# Antibody Fv edits against a gammaproteobacterial thioesterase

The target was a thioesterase from Gammaproteobacteria: MVDLIALQALYDAEISLVEPMQLKVVSFVDDSLTVRAPLECNKNHHGTAFGGSLYCGLLLAGWGHVHLLLEEAGLKADIVVSKAEIKYRLPVAQDFEAYTVAPKAEFKQRFLEGVGKKGRGKLELTSRVDVDGKQAAALKVQFTVY

The starting Fv, numbered sequentially along each chain, was: VH: QVQLVQSGAEVKKPGSSVKVSCKASGGTISTGGLSWVRQAPGQGLEWMGWIAPKINVTNYAQKFQGRVIITADESSNTAYMELNSLKSEDTAVYYCAKGEYLGTASGPYDSLVDLAIWGQGTMVTVSS VL: DIVLTQTPLSLPVSLGDQASISCRSSQSLVRSFGLTELHWYLQKPGQSPKLLIYKASNRFSGVPDRFSGSGSGTDFTLKISRVEAEDLGVYFCSQDIQVYPITFGAGTKLELK

Backbone model:
């Protein structure tokens, strides 16, 4: 069982943007991590969610997911981003949640085996923000663990 | 608190195999990973390998690759280390050591220490 | 492999003395969030090693406050402010920074003069 309170404490203590964004861990269900941020402190000058805040929420959902995978497996390693591609499709005029898409089991297992046997590995995760059931933003990130 | 209890001492002949067990109580074997470490008489500590039971991933020190097999059985809460093709220089005390998440003075979250809790050790003597 | 070099290898003391043991790593042991993956163990005669100090400076449960650890990066120190008879034994440093294998220092034997 993963400890979401501990993940929030890690975010609060170590990632300085979490506090001003008011980013909160919501759930980790069916191999999908969800984080949430309010619109009010993440607005652009048009009154919708700032693209930078959307990116950070999407990125931290992915980063947090990799962290939880390592922790559950009894592994430790440093997590860095090696590639990221974001697509913005719809404006976000509300409080938003960023959630990871569950990785395929074979890719997840291969990643965890690499870290356990060699101390390093790569995992690609996709995270999304939806508005009214439609994709408003999506981030594809390659995480490198060493 | 978690305790690790190992199987009893063994006397073996060269060329044979030994399998040492490590049973956890007061917690599950499957959190934090589990290592095997040995100590020859009068010598230092030597890490042999490790298992992540939840994902069934093992890592063996190069010296033991091909001779050591580390397994875990979650249903019995027990890990095993098997060492094959024994030689006299394999005479040692064999320890299991379990990882635990421990708090730090500066932070509100626990972090992993791989060799936090140790079993009592199992003497394996290899002699002809 | 990451090499840990302990000095001294033998430390004769009288009871009540202050003791200081050094461990030097061939590579930095600091990872994300400033976590320092260097730990100290005490092995008393006839016993298994017991965790004493973890993450360079944190005392494990039940360890008296006369024990303290310090250092970062590659240089680490364990101090005992006043040695008691129960402190005698062999002290090991160890690293588990997820660069296998896990390695140990050669040990420092704390013994009476």
């Amino acid at each position: 069982m993963v400890d979401l309170i501990a993940l929030q404490a890690l975010y609060d203590a170590e990632i300085s943007l979490v506090e001003p964004m008011q980013l909160k861990v919501v759930s980790f269900v069916d191999d999908s991590l969800t984080v949430r941020a309010p619109l009010e402190c993440n607005k652009n000058h048009h009154g919708t969610a700032f693209g930078g805040s959307l990116y950070c929420g999407l990125l931290l959902a992915g980063w947090g997911h990799v962290h939880l995978l390592l922790e559950e497996a009894g592994l430790k390693a440093d997590i860095v981003v090696s590639k990221a591609e974001i697509k913005y499709r719809l404006p976000v005029a509300q409080d938003f949640e960023a959630y990871t898409v569950a990785p395929k089991a074979e890719f997840k297992q291969r990643f965890l085996e690499g870290v356990g046997k060699k101390g390093r590995g790569k995992l690609e995760l996709t995270s999304r923000v939806d508005v009214d059931g439609k994709q408003a933003a999506a981030l594809k990130v390659q995480f490198t663990v060493y | 608190q978690v305790q690790l209890v190992q199987s009893g001492a063994e006397v073996k002949k060269p060329g044979s195999s030994v399998k040492v067990s490590c049973k956890a109580s007061g917690g599950t074997i499957s959190t934090g990973g589990l290592s095997w470490v040995r100590q020859a008489p009068g010598q230092g500590l030597e890490w042999m390998g490790w298992i992540a039971p939840k994902i069934n991933v093992t890592n063996y020190a190069q010296k033991f690759q091909g001779r050591v097999i580390i397994t875990a059985d979650e249903s019995s809460n027990t890990a095993y280390m098997e060492l094959n093709s024994l030689k006299s220089e394999d005479t040692a005390v064999y320890y299991c050591a379990k990882g635990e998440y421990l708090g730090t003075a500066s932070g509100p979250y626990d972090s992993l220490v791989d060799l936090a809790i140790w079993g009592q050790g199992t003497m394996v003597t290899v002699s002809s | 492999d990451i090499v840990l070099t302990q000095t001294p290898l033998s430390l004769p003391v009288s009871l009540g003395d202050q003791a200081s043991i050094s461990c030097r790593s061939s590579q930095s042991l600091v990872r994300s969030f400033g976590l320092t993956e260097l730990h100290w163990y005490l092995q008393k005669p006839g016993q298994s090693p017991k965790l004493l100090i973890y993450k360079a400076s944190n005392r494990f449960s039940g360890v008296p406050d006369r024990f303290s650890g310090s250092g970062s990066g590659t240089d680490f120190t364990l101090k005992i402010s006043r040695v008691e008879a129960e402190d005698l034994g062999v002290y090991f440093c160890s690293q588990d920074i997820q660069v296998y294998p896990i390695t140990f220092g050669a040990g420092t034997k704390l013994e009476l003069k």

All structures and binding effects described here were predicted by computation, and none was measured.

## Heavy-chain loops against the target's helices

Trial 1 made the edit heavy Lys54Asp in CDR-H2, where the lysine only grazed target Met1 and Glu72. Predicted binding was far weaker, and the starting design remained the reference, the best design so far. The variant could not be placed confidently, so its contacts were unknown. An aspartate near target Glu72 may have introduced repulsion.

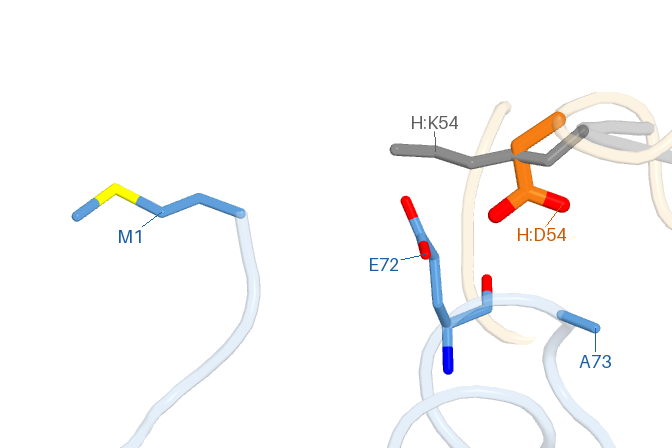
Heavy Lys54Asp, laid onto the reference pose near target Met1, Glu72 and Ala73, with the old side chain gray, the new one orange and target residues blue. Dashes in these pictures mark polar contacts in a single prediction; a bond that most other predictions lack is treated as absent in the text.

Trial 2 tested heavy Pro108Gly in CDR-H3, replacing a proline that rested against target Ala9. The modelled interaction got stronger, and the variant became the reference. Glycine scarcely reached Ala9, but neighboring heavy Tyr109 gained packing against target Ala9 and Ala13. Removing the rigid proline ring probably let the tyrosine settle along this helix.

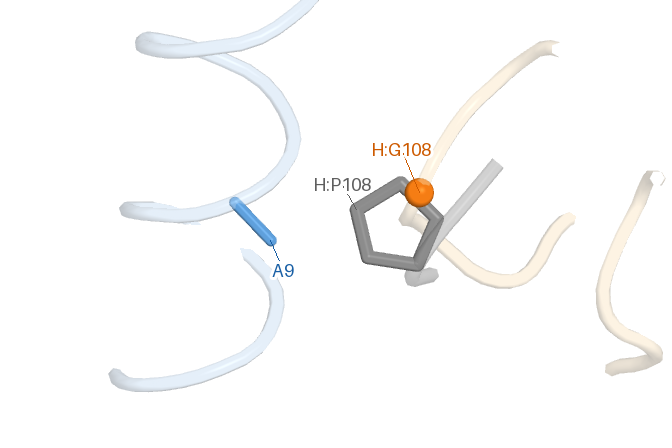
Heavy Pro108Gly beside target Ala9.

Trial 3 combined heavy Gly33Thr, Gly107Arg and Asp110Arg. Gly33, in CDR-H1, brushed target Gly74, while the two CDR-H3 residues had no lasting contacts. The set was predicted to be advantageous and was carried forward. Arg107 formed a salt bridge with target Glu14 and Arg110 with target Asp3, while Thr33 stayed peripheral. Light Val99 also gained packing against target Gly116 and Gly119. Charge complementarity was a plausible cause, although no edit was tested alone.

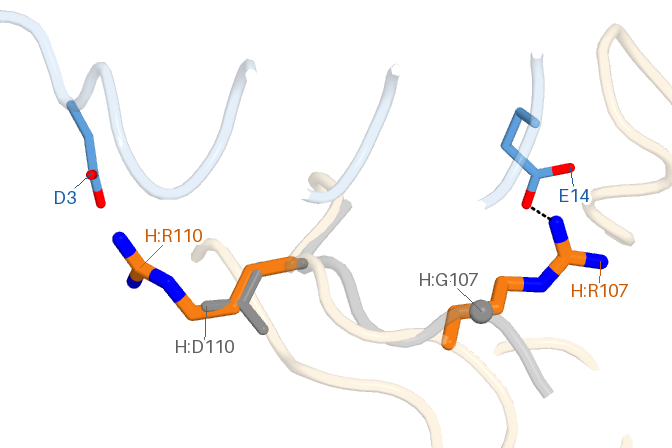
Heavy Gly107Arg and Asp110Arg with target Asp3 and Glu14.

## Around target Glu14 and Lys76

Trial 4 made heavy Tyr109Ser, heavy Leu112Phe and light Glu37Arg. The tyrosine lay across target Ala9, Leu10, Ala13 and Glu14, hydrogen bonding to the last. Heavy Leu112 (CDR-H3) and light Glu37 (CDR-L1) both touched the target's loop residue Lys76, the glutamate forming a salt bridge.

Predicted binding was much weaker, and the edits were dropped. Ser109 had no stable contact, Phe112 shifted to target Gly74, and Arg37 put a positive charge beside Lys76. The bridge from heavy Arg107 to target Glu14 also disappeared. Both lost aromatic packing and repulsion could have contributed.

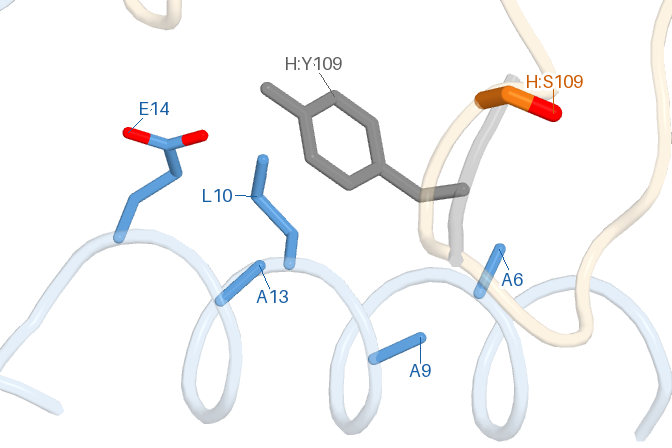
Heavy Tyr109Ser with target Ala6, Ala9, Leu10, Ala13 and Glu14.

## Near target Glu71, Ala73 and Gly119

Trial 5 tried heavy Ile55Leu in CDR-H2, where isoleucine sat against target Ala73 and Leu112. The edit was predicted to be damaging, so the reference stood. Leucine touched the same two residues, although light Arg31 lost a hydrogen bond to the backbone of target Ala77. The local contacts did not explain the result; isoleucine's branching near the backbone may have fitted better.

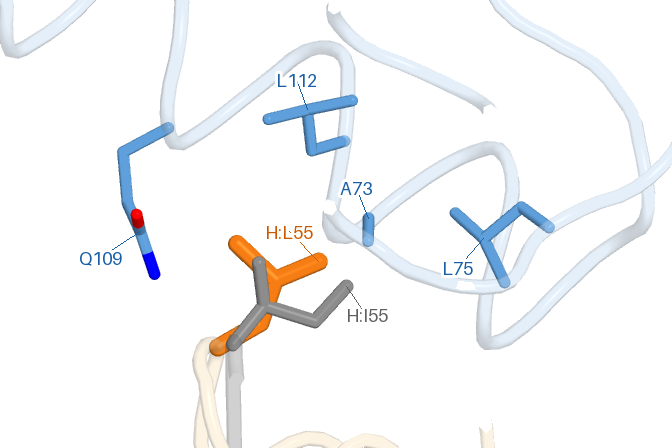
Heavy Ile55Leu among target Ala73, Leu75, Gln109 and Leu112.

Trial 6 paired heavy Tyr101Arg with heavy Gly108Thr, both in CDR-H3. Tyr101 leaned on target Glu71 and hydrogen bonded to its backbone, while Gly108 skimmed target Ala9. The pair was predicted to be tolerated, without benefit, and was not kept. Arg101 preserved both contacts and added a salt bridge to Glu71, and Thr108 grazed target Ala9 and Ala13. Light Val99 lost its packing, perhaps offsetting any gain.

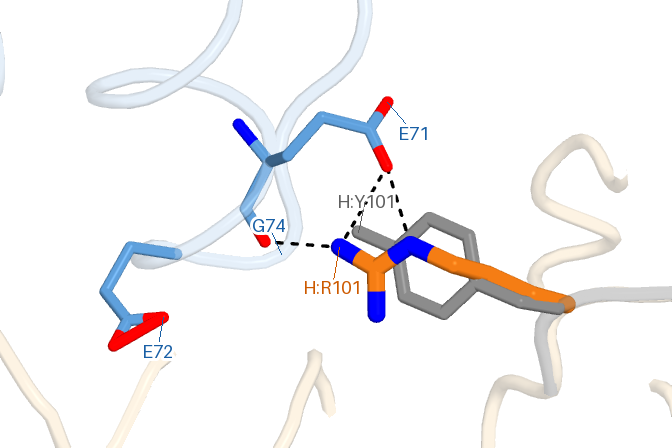
Heavy Tyr101Arg near target Glu71, Glu72 and Gly74.

Trial 7 introduced heavy Ile55Phe, light Lys55Trp and light Val99Tyr. The isoleucine contacted target Ala73 and Leu112, the CDR-L2 lysine lay near the like charge of target Lys76, and the CDR-L3 valine touched target Gly116 and Gly119.

The modelled interaction got far weaker, leaving the reference unchanged. Phe55 additionally reached target Glu72, Trp55 found no regular partner, and Tyr99 met target Ala77, Gly119 and Tyr146. However, heavy Val57 and Asn59 lost their contacts with target Lys117. Together, the larger rings may have displaced a well-fitting part of the interface.

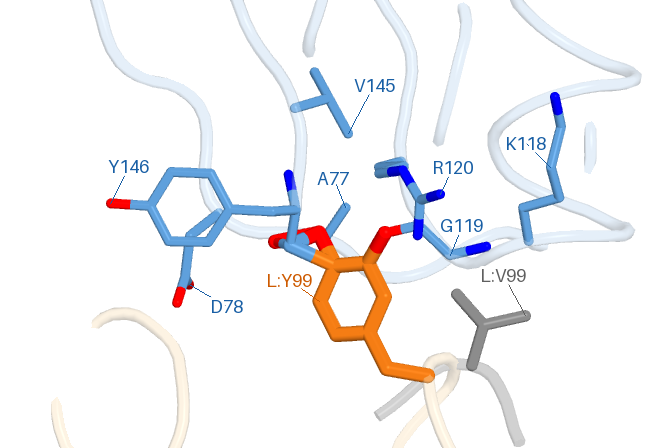
Light Val99Tyr with target residues including Ala77, Gly119 and Tyr146.

## CDR-L3 and the interface rim

Trial 8 joined heavy Gly103Pro to light Tyr100Asn. The CDR-H3 glycine had no persistent contact, whereas the CDR-L3 tyrosine rested on target Lys118 and hydrogen bonded to the backbone of target Lys117.

Predicted binding was stronger, and both edits entered the reference. Neither new residue touched the target consistently. Heavy Leu112 gained packing against target Leu75, while target Lys76 lost both its bridge to light Glu37 and its unfavorable proximity to light Lys55. These contacts gave no clear explanation, though proline may have steadied CDR-H3 or the smaller asparagine eased crowding.

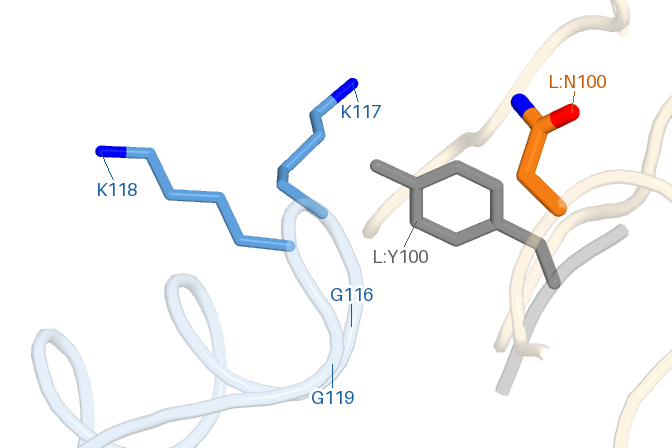
Light Tyr100Asn beside target Gly116, Lys117, Lys118 and Gly119.

Trial 9 made heavy Ala105Ser (CDR-H3) and light Gln98Arg (CDR-L3), at positions without stable contacts in the reference. Predicted binding was about the same, and neither edit was retained. The replacements also made no lasting contacts, which probably explained their neutrality.

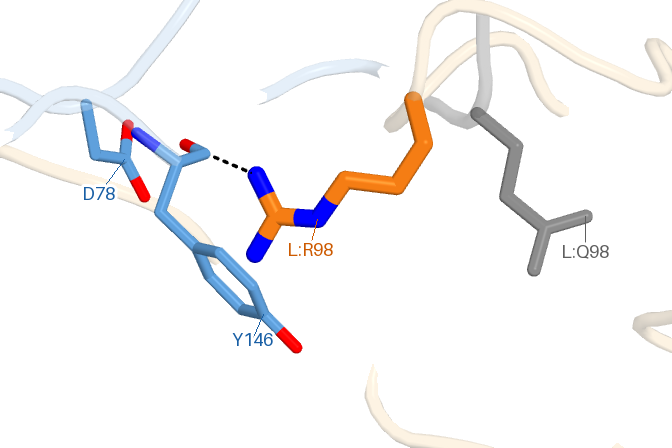
Light Gln98Arg with target Asp78 and Tyr146.

Trial 10 tested heavy Thr33Asn and light Ile97Leu. Thr33 lightly touched target Gly74, and Ile97, in CDR-L3, had no regular partner. The modelled interaction was essentially unchanged, so the reference stayed. Leu97 remained unengaged, while Asn33 hydrogen bonded to the Gly74 backbone. That bond may only have repaid the cost of displacing water.

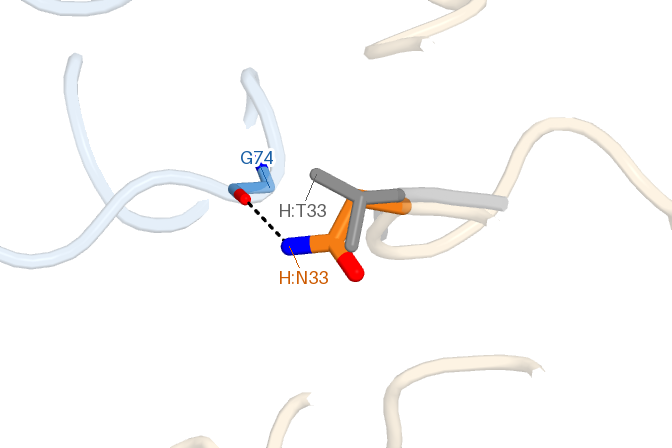
Heavy Thr33Asn next to target Gly74.

## Target Lys76 and Lys117

Trial 11 combined heavy Thr58Asp (CDR-H2) and heavy Asp114Tyr (CDR-H3). Thr58 hydrogen bonded to target Lys117 through both backbone and side chain, and Asp114 formed a salt bridge with target Lys76. The edits were predicted to be tolerated but no better, and were left behind. Asp58 kept the backbone bond and bridged to Lys117, while Tyr114 lay against target Leu75 and Lys76 and bonded to the latter's backbone. The new contacts may have balanced the lost bridge.

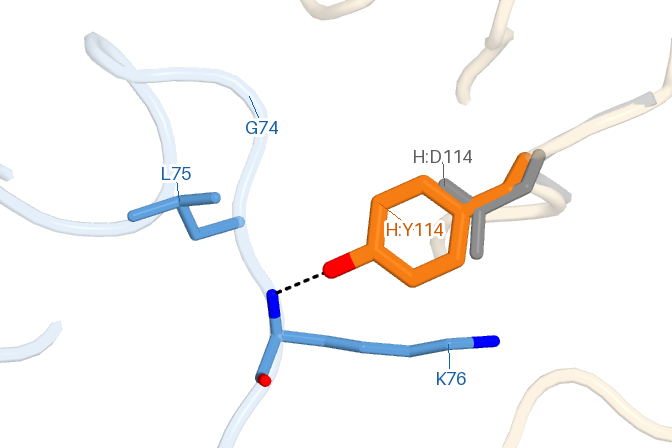
Heavy Asp114Tyr with target Gly74, Leu75 and Lys76.

## The target's Leu10 patch and Asp78 strand

Trial 12 made light Phe33Asp in CDR-L1, where the ring nestled against target Leu10, Glu14 and Trp63. This single edit was predicted to be severely damaging and was discarded. Aspartate lost all that packing and sat near the negative charge of target Asp78. The likely cause was an uncovered hydrophobic patch, compounded by repulsion.

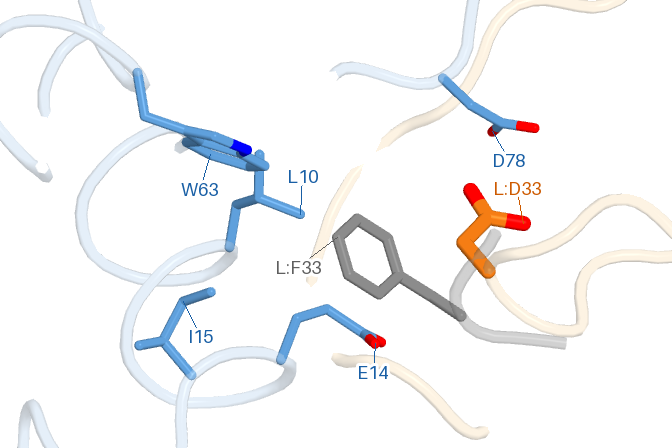
Light Phe33Asp among target Leu10, Glu14, Ile15, Trp63 and Asp78.

Trial 13 paired heavy Asn59Glu with heavy Tyr109His. Asn59, in CDR-H2, hydrogen bonded to the backbone of target Gly116 and Lys117, and Tyr109 covered target Ala9, Leu10, Ala13 and Glu14. Predicted binding was far weaker, and the reference held. Glu59 merely rested against Lys117, and His109 retained only Leu10. Either the missing hydrogen bonds or the reduced helix coverage could have been responsible.

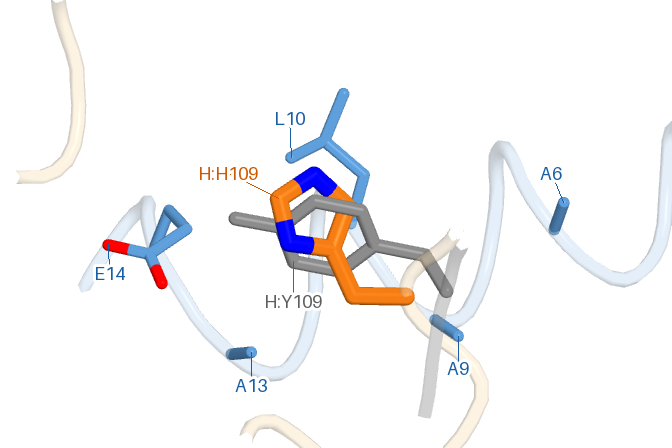
Heavy Tyr109His with target Ala6, Ala9, Leu10, Ala13 and Glu14.

Trial 14 tried light Ser32Asn in CDR-L1. The serine sat against target Asp78, hydrogen bonding through both backbone and side chain. The modelled interaction stayed about level, and the edit was not adopted. Asparagine kept the packing and backbone bond, suggesting that the side-chain bond was dispensable.

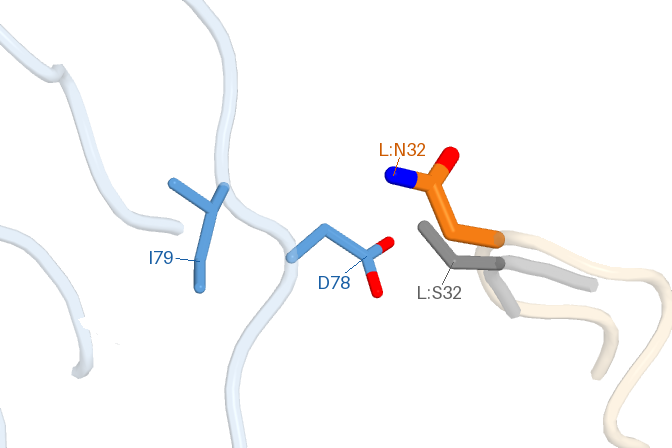
Light Ser32Asn beside target Asp78 and Ile79.

## The whole interface

The best design came from trial 8 and carried heavy Gly33Thr, Gly103Pro, Gly107Arg, Pro108Gly and Asp110Arg, plus light Tyr100Asn. Its interface was modelled confidently, and its predicted binding was far stronger than the starting design's.

Its sequence was: VH: QVQLVQSGAEVKKPGSSVKVSCKASGGTISTGTLSWVRQAPGQGLEWMGWIAPKINVTNYAQKFQGRVIITADESSNTAYMELNSLKSEDTAVYYCAKGEYLPTASRGYRSLVDLAIWGQGTMVTVSS VL: DIVLTQTPLSLPVSLGDQASISCRSSQSLVRSFGLTELHWYLQKPGQSPKLLIYKASNRFSGVPDRFSGSGSGTDFTLKISRVEAEDLGVYFCSQDIQVNPITFGAGTKLELK

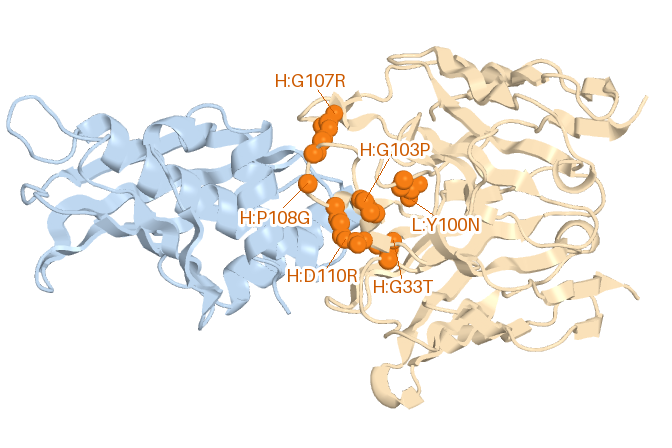
The final complex, with the target pale blue, the binder pale orange and side chains differing from the start as orange spheres.

The predictions favored aromatic rings around target Leu10 and Glu14: phenylalanine at light 33 and, judging from combined edits, tyrosine at heavy 109. They preferred glycine to proline at heavy 108, and isoleucine to leucine at heavy 55.

The favored design also matched charges, with heavy Arg107 at target Glu14, light Arg31 at target Asp78, and heavy Asp114 and light Asp96 at target Lys76. The bridge from heavy Arg110 did not persist. Heavy Val57 supplied packing, and heavy Thr58 and Asn59 hydrogen bonds, around target Gly116 and Lys117.

The predictions argued against aspartate at light 33, and against combinations that shrank heavy Tyr109, placed arginine beside target Lys76 or added several bulky rings. Extra contacts did not reliably strengthen predicted binding, and every improvement preserved the aromatic packing and the hold of CDR-H2 on target Lys117.